# Recognizing a Helical Surface on RNA Polymerase Subunit Alpha

A surface that mixes leucines and aromatic rings with polar side chains and exposed backbone poses two problems at once. A binder has to cover the nonpolar patches while compensating the polar groups for the water they lose. Here such a surface, largely helical, belonged to DNA-directed RNA polymerase subunit alpha from Planctomycetota, and the binder was an antibody Fv.

Target sequence: MPRIPLNSVDQQHDDLLAKLEMSTAEIGLTVRTTNCLEEKGIFTVRDLLNCTPADLLSISNFGEKTLDEVYSALEGVGFYRHTRQLARATAVAV

Starting design: VH: EVQLVESGAEVKKPGSSVKVSCKASGDNFKFYSISWVRQAPGQGLEWMGGIIPVISKINYAQKFQGRVTITADESTSTAYMELSSLRSEDTAVYYCARSIIEFNYNAEFYYQMAVWGQGTTVTVSS VL: QSALTQPASVSGSLGQSVTISCTGSSSNIGMDLSVSWYQQHPGKAPNLMIYDTRRASGVSNRFSGSKSGNTASLTISGLQAEDEADYYCSSLGDDWRGVFGGGTKLTVL

Computed backbone of the complex, before any changes:
Amino acid sequence: MPRIPLNSVDQQHDDLLAKLEMSTAEIGLTVRTTNCLEEKGIFTVRDLLNCTPADLLSISNFGEKTLDEVYSALEGVGFYRHTRQLARATAVAV
Amino acid sequence: EVQLVESGAEVKKPGSSVKVSCKASGDNFKFYSISWVRQAPGQGLEWMGGIIPVISKINYAQKFQGRVTITADESTSTAYMELSSLRSEDTAVYYCARSIIEFNYNAEFYYQMAVWGQGTTVTVSS
Amino acid sequence: QSALTQPASVSGSLGQSVTISCTGSSSNIGMDLSVSWYQQHPGKAPNLMIYDTRRASGVSNRFSGSKSGNTASLTISGLQAEDEADYYCSSLGDDWRGVFGGGTKLTVL
């Protein structure tokens, strides 16, 4: 296929779509964390982005440390939480 | 130039439902969010809910949970908001607004409603 | 139901500066939570003015946003008659739920 110029809107959207289909294992989550998520039907980045911190913390054996692991992995592939303040409060454990 | 065009004004009876449409011009509808905001006469703005089509995320304000349904049709670039069990206090102008949530291209996530529809007046009277 | 508190009204003279505050609870704004500001003239849809501390496209540099502690502020310098409008702040929670402040009526004297 011909190479598309860097920073095109179409290329950025294609990259986003590809990243949304990545599995929880592909973004570097531990087997333990991946198993917890899969038990609740959460398999991909898309699924994770649909969860709130409260949704994730409701999972059995899924605490603040595991939540930090998930958000760190998401940030590693370019997905940042829309509120930095709430992310920090969740990570510190209120 | 992006525009949001809403459906026409509606007069409804208490207990009925209303469904307002919001058609977006331009490309890339899937990659933006649509928020629904209402304003009762003489009152402030009230956020009702929103949809992010690319991740199929739908969120509702707690006040409207159970009464509001927000959907989108990517093939027609149209978002919908349906409010059920209407009461007189639901009389308001209903706005759709396009929000920007950027993934992967900017480390910053800024909440903003940059483009607004013209508003749809819904009147609920017996 | 608003978690964001704004004064009901503020006033200023032509050419002066005014500041409109938006104060959240300690769980809303008290950390680096992003706030956006909207201007609304009577009978019109709202317009985005400020997102976080940045001006929206086409917005005069007379408008600026800042944040300190639990309070976001919109400052309008060089007041003009057309600045007379209602102003709203808004933020978005980690549950993707938005909220608006109660609104502030700006009167230009």
């Amino acid at each position: 296929m011909p190479r598309i110029p860097l920073n095109s809107v179409d290329q950025q959207h294609d990259d986003l779509l590809a990243k949304l289909e990545m599995s929880t294992a592909e973004i570097g989550l531990t087997v333990r964390t991946t198993n917890c998520l899969e038990e609740k039907g959460i398999f991909t980045v898309r699924d994770l982005l649909n969860c709130t911190p409260a949704d994730l913390l409701s999972i059995s054996n899924f605490g603040e440390k595991t939540l930090d692991e998930v958000y760190s992995a998401l940030e590693g592939v370019g997905f940042y939480r829309h509120t930095r303040q709430l992310a920090r409060a969740t990570a510190v454990a209120v | 130039e992006v525009q949001l065009v809403e459906s026409g004004a509606e007069v409804k009876k208490p207990g009925s439902s209303v469904k307002v449409s919001c058609k977006a011009s331009g490309d890339n509808f899937k990659f933006y969010s649509i928020s629904w905001v209402r304003q009762a006469p003489g009152q402030g703005l009230e956020w009702m809910g929103g949809i992010i089509p690319v991740i199929s995320k739908i969120n509702y304000a707690q006040k409207f949970q159970g009464r509001v349904t927000i959907t989108a049709d990517e093939s027609t670039s149209t978002a919908y908001m349906e409010l059920s069990s209407l009461r007189s206090e639901d009389t308001a102008v209903y706005y759709c607004a396009r929000s920007i949530i950027e993934f992967n291209y900017n480390a910053e996530f800024y909440y903003q409603m940059a483009v607004w529809g013209q508003g749809t007046t819904v009147t609920v009277s017996s | 139901q608003s978690a964001l508190t704004q004064p009901a009204s503020v006033s200023g003279s032509l050419g002066q500066s005014v500041t409109i505050s938006c104060t959240g609870s300690s769980s809303n704004i008290g950390m680096d939570l992003s706030v956006s500001w909207y201007q609304q003239h009577p009978g019109k849809a709202p317009n985005l003015m400020i997102y976080d501390t940045r001006r929206a496209s086409g917005v005069s540099n007379r408008f600026s946003g800042s944040k300190s502690g639990n309070t976001a502020s919109l400052t309008i310098s060089g007041l003009q008659a057309e600045d007379e409008a209602d102003y709203y702040c808004s933020s978005l929670g980690d549950d993707w739920r938005g909220v608006f402040g109660g609104g502030t009526k700006l009167t230009v004297l």

All structures were computer models, and effects on binding were predicted from them rather than measured. Binder residues are labelled VH or VL, target residues have no prefix, and numbering is sequential along each chain. Each mutant was made from, and compared with, the best design so far, called the baseline.

## VL D32N

VL D32N, in CDR-L1, left predicted binding about level. The aspartate had grazed target residues R84, Q85 and R88, whereas the neutral asparagine lay against T83 in a shifted pose. The change was not kept.

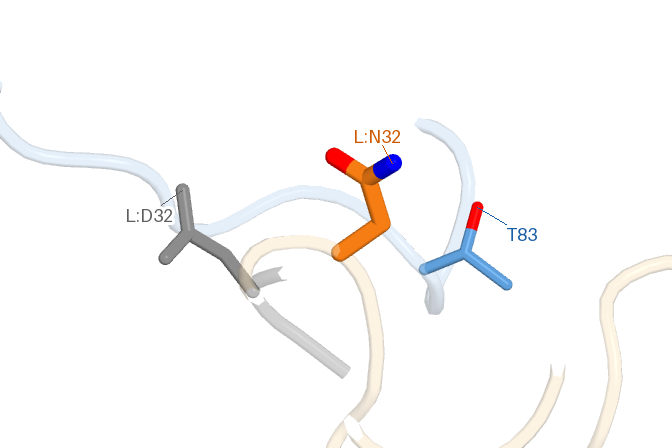
VL D32N near target T83, with the old binder overlaid on the new pose, the old side chain gray, the new one orange and the target blue. The close-ups each come from a single predicted structure, whose polar contacts are dashed; only those that persist from model to model count as bonds in the text.

## VH V54I and VL D32N

Pairing VH V54I in CDR-H2 with VL D32N made little predicted difference. Isoleucine kept valine's backbone hydrogen bond to R46 and reached L17 and L20, while the asparagine only brushed L86. The shifted pose added contacts with R46, L49 and N50 but lost the hydrogen bond from VH N28 to H13. The baseline stood.

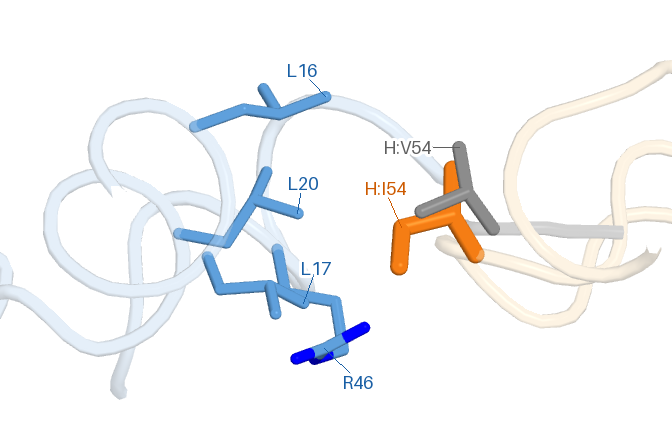
VH V54I with target L16, L17, L20 and R46.

## VL G30S

The VL G30S mutant came out roughly even in the prediction and was set aside. Although the pose moved, neither residue at this CDR-L1 position touched the target consistently.

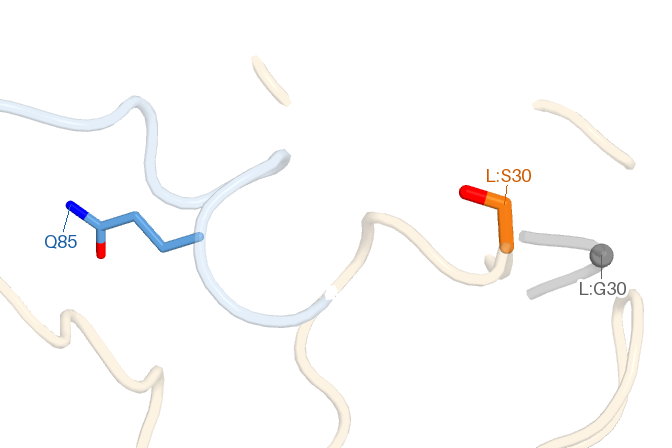
VL G30S with target Q85.

## VH F31L and VL M31D

Together, VH F31L and VL M31D were predicted to diminish binding greatly. The CDR-H1 phenylalanine had rested on H13, L16 and L17, while the CDR-L1 methionine had no lasting contact. The mutant could not be placed reliably on the target. Loss of the ring was the likelier cause, though this pair could not establish it.

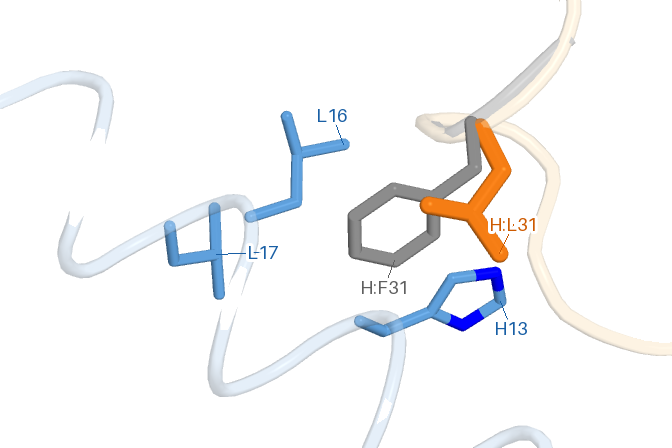
VH F31L, overlaid on the earlier design's pose, with target H13, L16 and L17.

## VH S56G and VL W96Y

The mutant carrying VH S56G and VL W96Y came out far ahead in the prediction and became the baseline. In CDR-H2, glycine skimmed N50 as serine had, and in CDR-L3, tyrosine took over tryptophan's packing against H82. These similar contacts did not explain the gain. Glycine's backbone freedom or the smaller ring may have allowed the accompanying shift in pose, but neither change was tested alone.

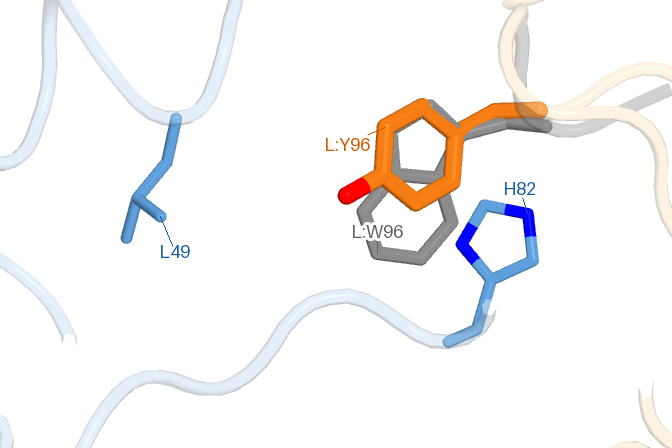
VL W96Y with target L49 and H82.

## VH V54A

VH V54A fell far behind in the prediction. Valine had made a backbone hydrogen bond to R46, which alanine could in principle also form, yet no dependable pose emerged. Since isoleucine had been tolerated, a bulky, branched side chain may have been needed to support CDR-H2.

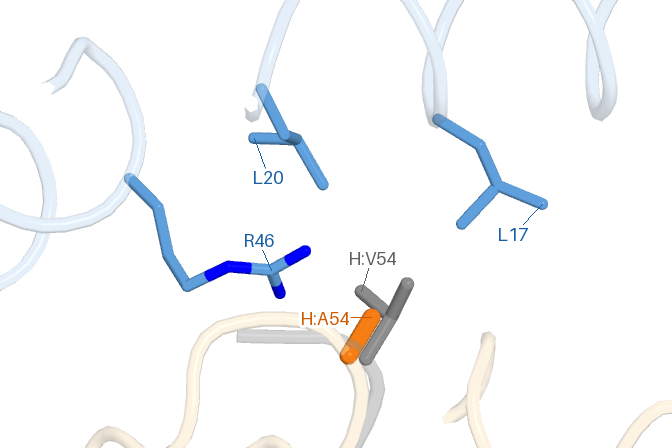
VH V54A with target L17, L20 and R46.

## VH F31L

On its own, VH F31L was predicted to diminish binding sharply. Without the ring that had covered H13, L16 and L17, the complex had no convincing arrangement, so this change alone sufficed for a large loss. Leucine is also hydrophobic, which suggested that the patch needed phenylalanine's size or flat face.

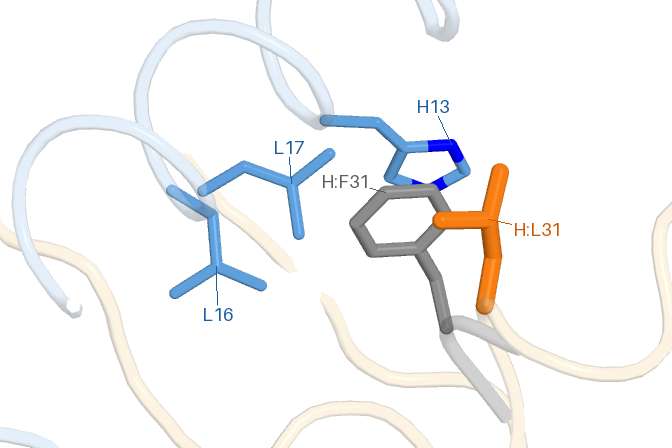
VH F31L beside target H13, L16 and L17.

## VH Y105R

In CDR-H3, VH Y105R came out far behind in the prediction. Tyrosine had lain against K19 and G78, which arginine scarcely reached. As the pose shifted, VH N106 met Y80, and VH A107 packed against F79 and formed a backbone hydrogen bond with G78, without making up the loss. Missing ring packing was a plausible cause, perhaps aggravated by a positive charge near K19.

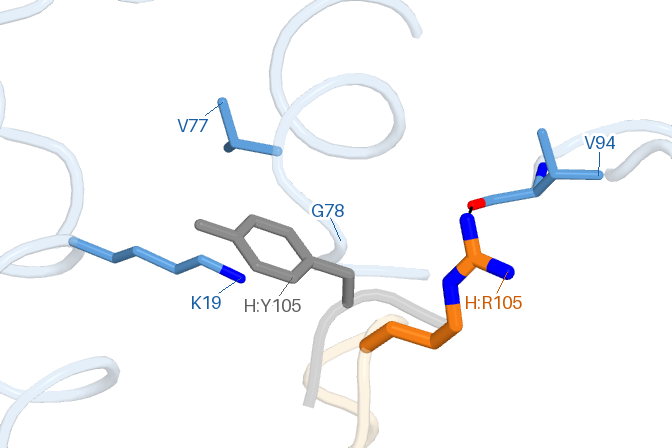
VH Y105R with target K19, V77, G78 and V94.

## VH F31R

A large drop in predicted binding followed VH F31R. Phenylalanine's seat on H13, L16 and L17 gave way to an uncertain pose. A charged group is a poor partner for two leucines, and the earlier leucine result likewise pointed to a need for the aromatic ring.

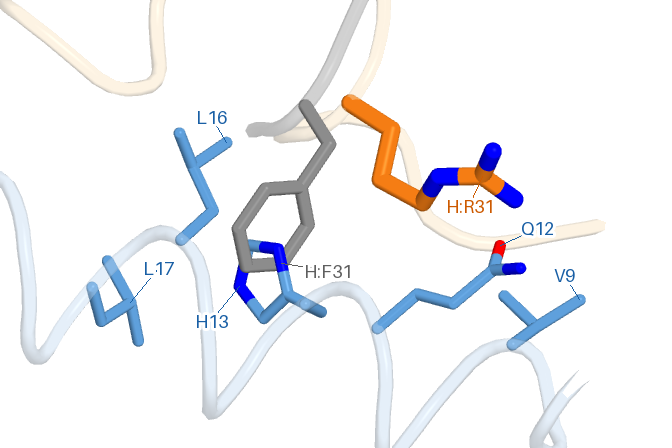
VH F31R with target V9, Q12, H13, L16 and L17.

## VL R54N

VL R54N was predicted to boost binding and was carried forward. Neither residue at this CDR-L2 position held a steady target contact, so the effect was presumably indirect. In the shifted pose, VH E102 packed against H13, and VH K57 moved its hydrogen bond from the backbone of N50 to that of L49 while bonding to N50 through its own backbone. VH I55 left L49, and VL L92 lost a backbone hydrogen bond to H82.

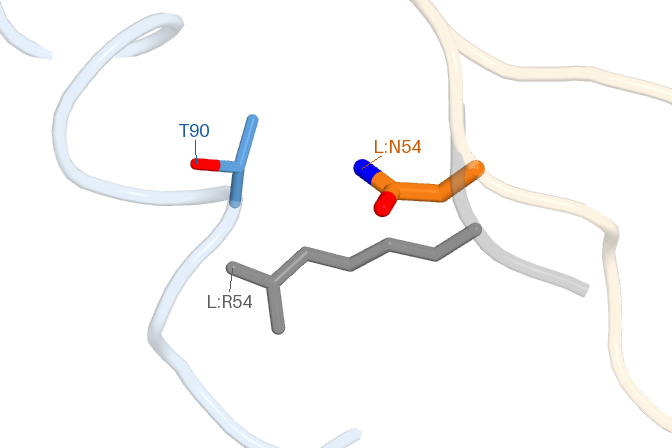
VL R54N with target T90.

## VH F103L and VL L92S

Combining VH F103L with VL L92S put the mutant behind in the prediction. The CDR-H3 phenylalanine had packed against L16 and F79, and the CDR-L3 leucine against H82, but neither replacement kept a stable contact. As the pose moved, VH Y105 lost L16 and VH I55 regained L49. Either change could have been responsible.

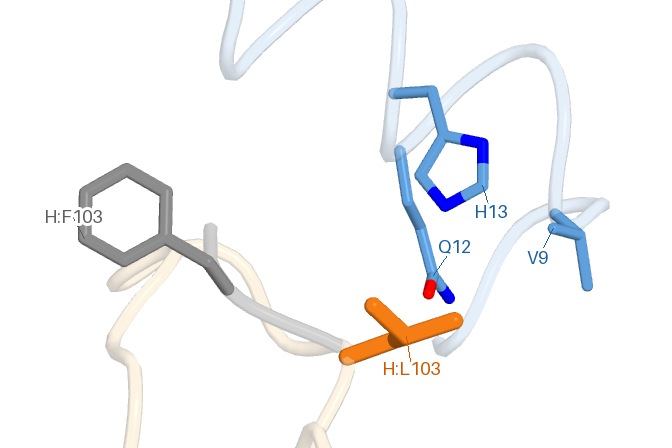
VH F103L with target V9, Q12 and H13, the old binder overlaid on the new pose.

## VH Y105D

VH Y105D was predicted to diminish binding severely. In this baseline, tyrosine spanned L16, K19, G78 and F79 and shared a backbone hydrogen bond with F79. Aspartate merely grazed K19, V77 and G78, and VH E102 lost its hold on H13 in the altered pose. With both charges faring badly, the ring's broad packing appeared to matter more than any attraction to K19.

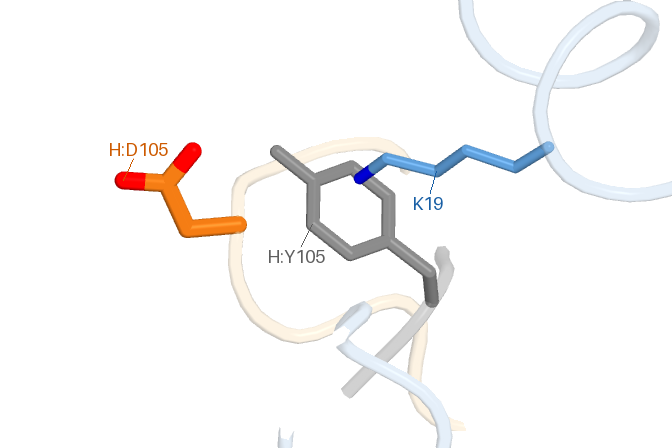
VH Y105D with target K19, the old binder overlaid on the new pose.

## VL L92Q

Predicted binding was essentially unchanged by VL L92Q, which was not kept. Glutamine gave up leucine's contact with H82, and packing also lapsed between VL Y96 and H82, VL D32 and T83, and VH Y105 and L16. These particular contacts seemed dispensable.

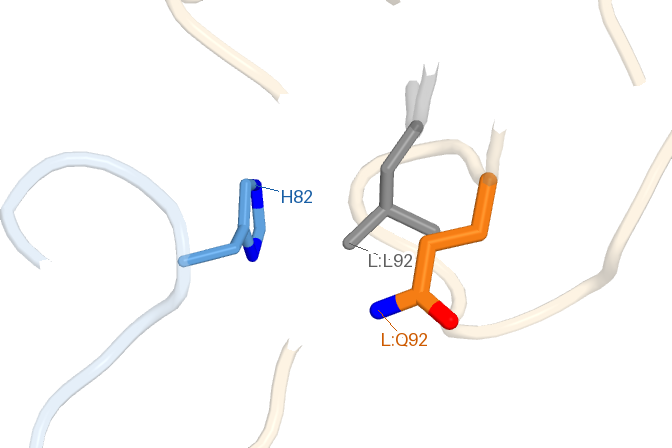
VL L92Q with target H82.

## VH G56Y and VL S34L

The mutant with VH G56Y and VL S34L came out behind in the prediction. Tyrosine leaned on R46 where glycine had skimmed N50, and the CDR-L1 leucine brushed Q85 where serine had no regular partner. VH Y105 lost its contact with G78. Giving up glycine's flexibility may have outweighed the added packing, but the two changes were not separated.

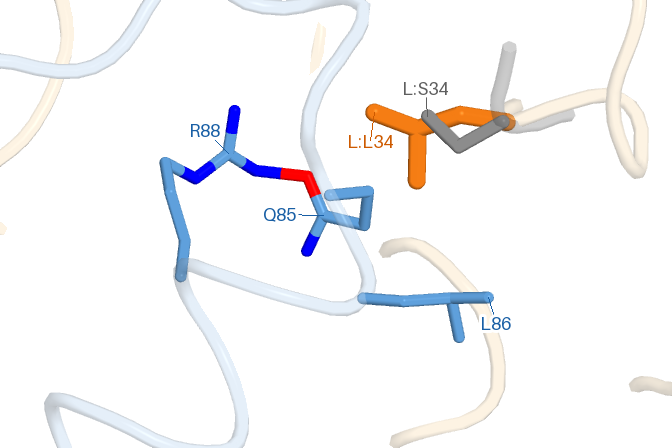
VL S34L with target Q85, L86 and R88.

## VH I55Y

VH I55Y, in CDR-H2, greatly diminished predicted binding. Isoleucine had packed against L20 and made a backbone hydrogen bond to N50. Tyrosine touched both L20 and L49, but the pose shifted and that bond disappeared, as did the one from the VH K57 backbone to N50. The larger ring probably pushed the loop away from its polar partner.

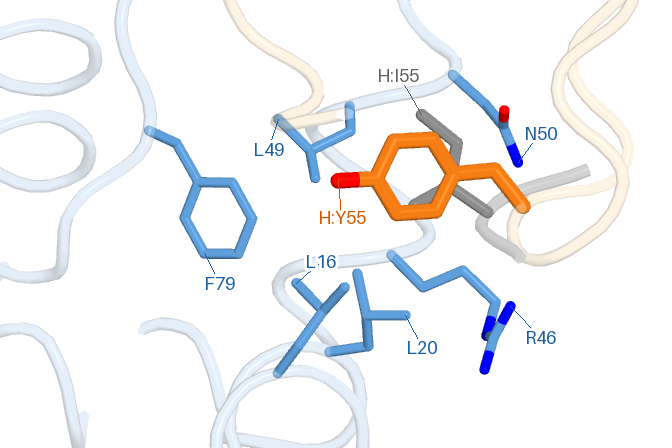
VH I55Y with target L16, L20, R46, L49, N50 and F79.

## VH F103L

Alone, VH F103L came out behind in the prediction. Phenylalanine had bridged L16 and F79, whereas leucine hardly reached L16. In the shifted pose, VH E102 lost its packing against H13, and VH Y105 against L16 and G78. The ring apparently helped seat its CDR-H3 neighbours, and its loss could account for the earlier result with VL L92S.

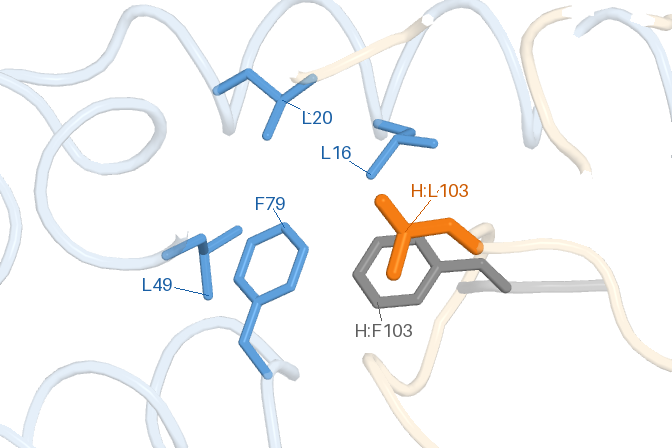
VH F103L with target L16, L20, L49 and F79.

## VH K57R

VH K57R, in CDR-H2, was predicted to boost binding and entered the baseline. Arginine preserved lysine's hydrogen bond to the L49 backbone and its packing against N50, though its own backbone no longer bonded to N50. The contacts did not explain the gain, but the flat guanidinium group may have offered better hydrogen-bond geometry.

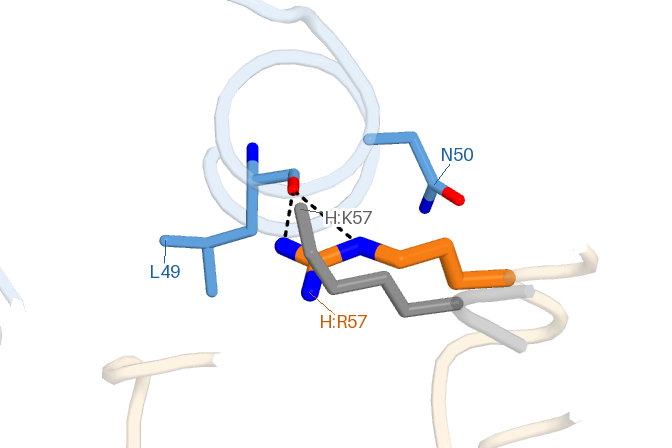
VH K57R with target L49 and N50.

## VL S34Y

With VL S34Y, the prediction stayed about level and the baseline stood. Serine had grazed L86, whereas tyrosine packed against T83 and Q85 and hydrogen-bonded to the Q85 backbone. The pose shifted and VH F109 lost L86, which may have cancelled any benefit.

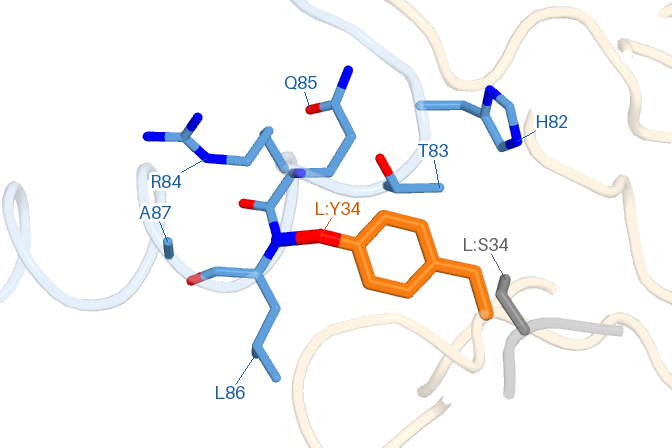
VL S34Y with target H82, T83, R84, Q85, L86 and A87.

## What the target favored

The best design carried VH S56G, VH K57R, VL R54N and VL W96Y. It came out far ahead of the start in the prediction, with a confidently modelled interface.

Final design: VH: EVQLVESGAEVKKPGSSVKVSCKASGDNFKFYSISWVRQAPGQGLEWMGGIIPVIGRINYAQKFQGRVTITADESTSTAYMELSSLRSEDTAVYYCARSIIEFNYNAEFYYQMAVWGQGTTVTVSS VL: QSALTQPASVSGSLGQSVTISCTGSSSNIGMDLSVSWYQQHPGKAPNLMIYDTNRASGVSNRFSGSKSGNTASLTISGLQAEDEADYYCSSLGDDYRGVFGGGTKLTVL

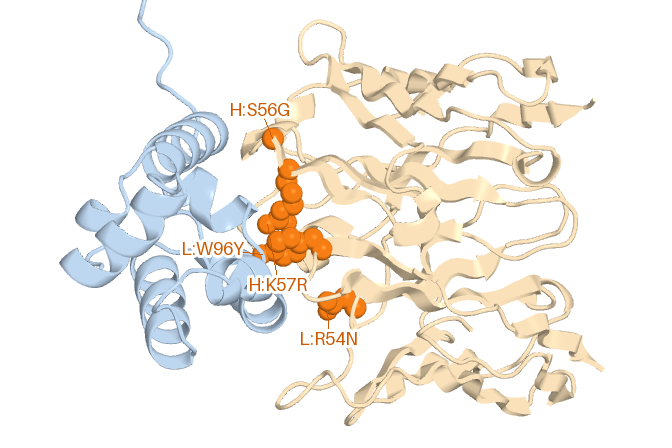
The final complex, with the target pale blue, the binder pale orange and side chains that differ from the start as orange spheres.

The predictions favored aromatic rings at the heart of the interface: VH F31 on H13 and L16, VH F103 on L16 and L49, and VH Y105 on F79. Beside them, VH E102 hydrogen-bonded to H13. In CDR-H2, they favored branched aliphatic residues at VH 54 and VH 55, whose backbones bonded to R46 and N50, and arginine over lysine at VH 57, facing the L49 backbone.

Glycine at VH 56 and tyrosine at VL 96 were favored as a pair, with the tyrosine ending up against T52 and bonded to the C51 backbone. Asparagine was preferred to arginine at VL 54, despite making no steady contact. The edge from H82 to L86 tolerated several VL changes, but extra contact there brought no predicted gain.

The changes to avoid, by these predictions, were replacing the central rings with aliphatic or charged side chains, trimming VH 54 to alanine, and placing a bulky ring at VH 55.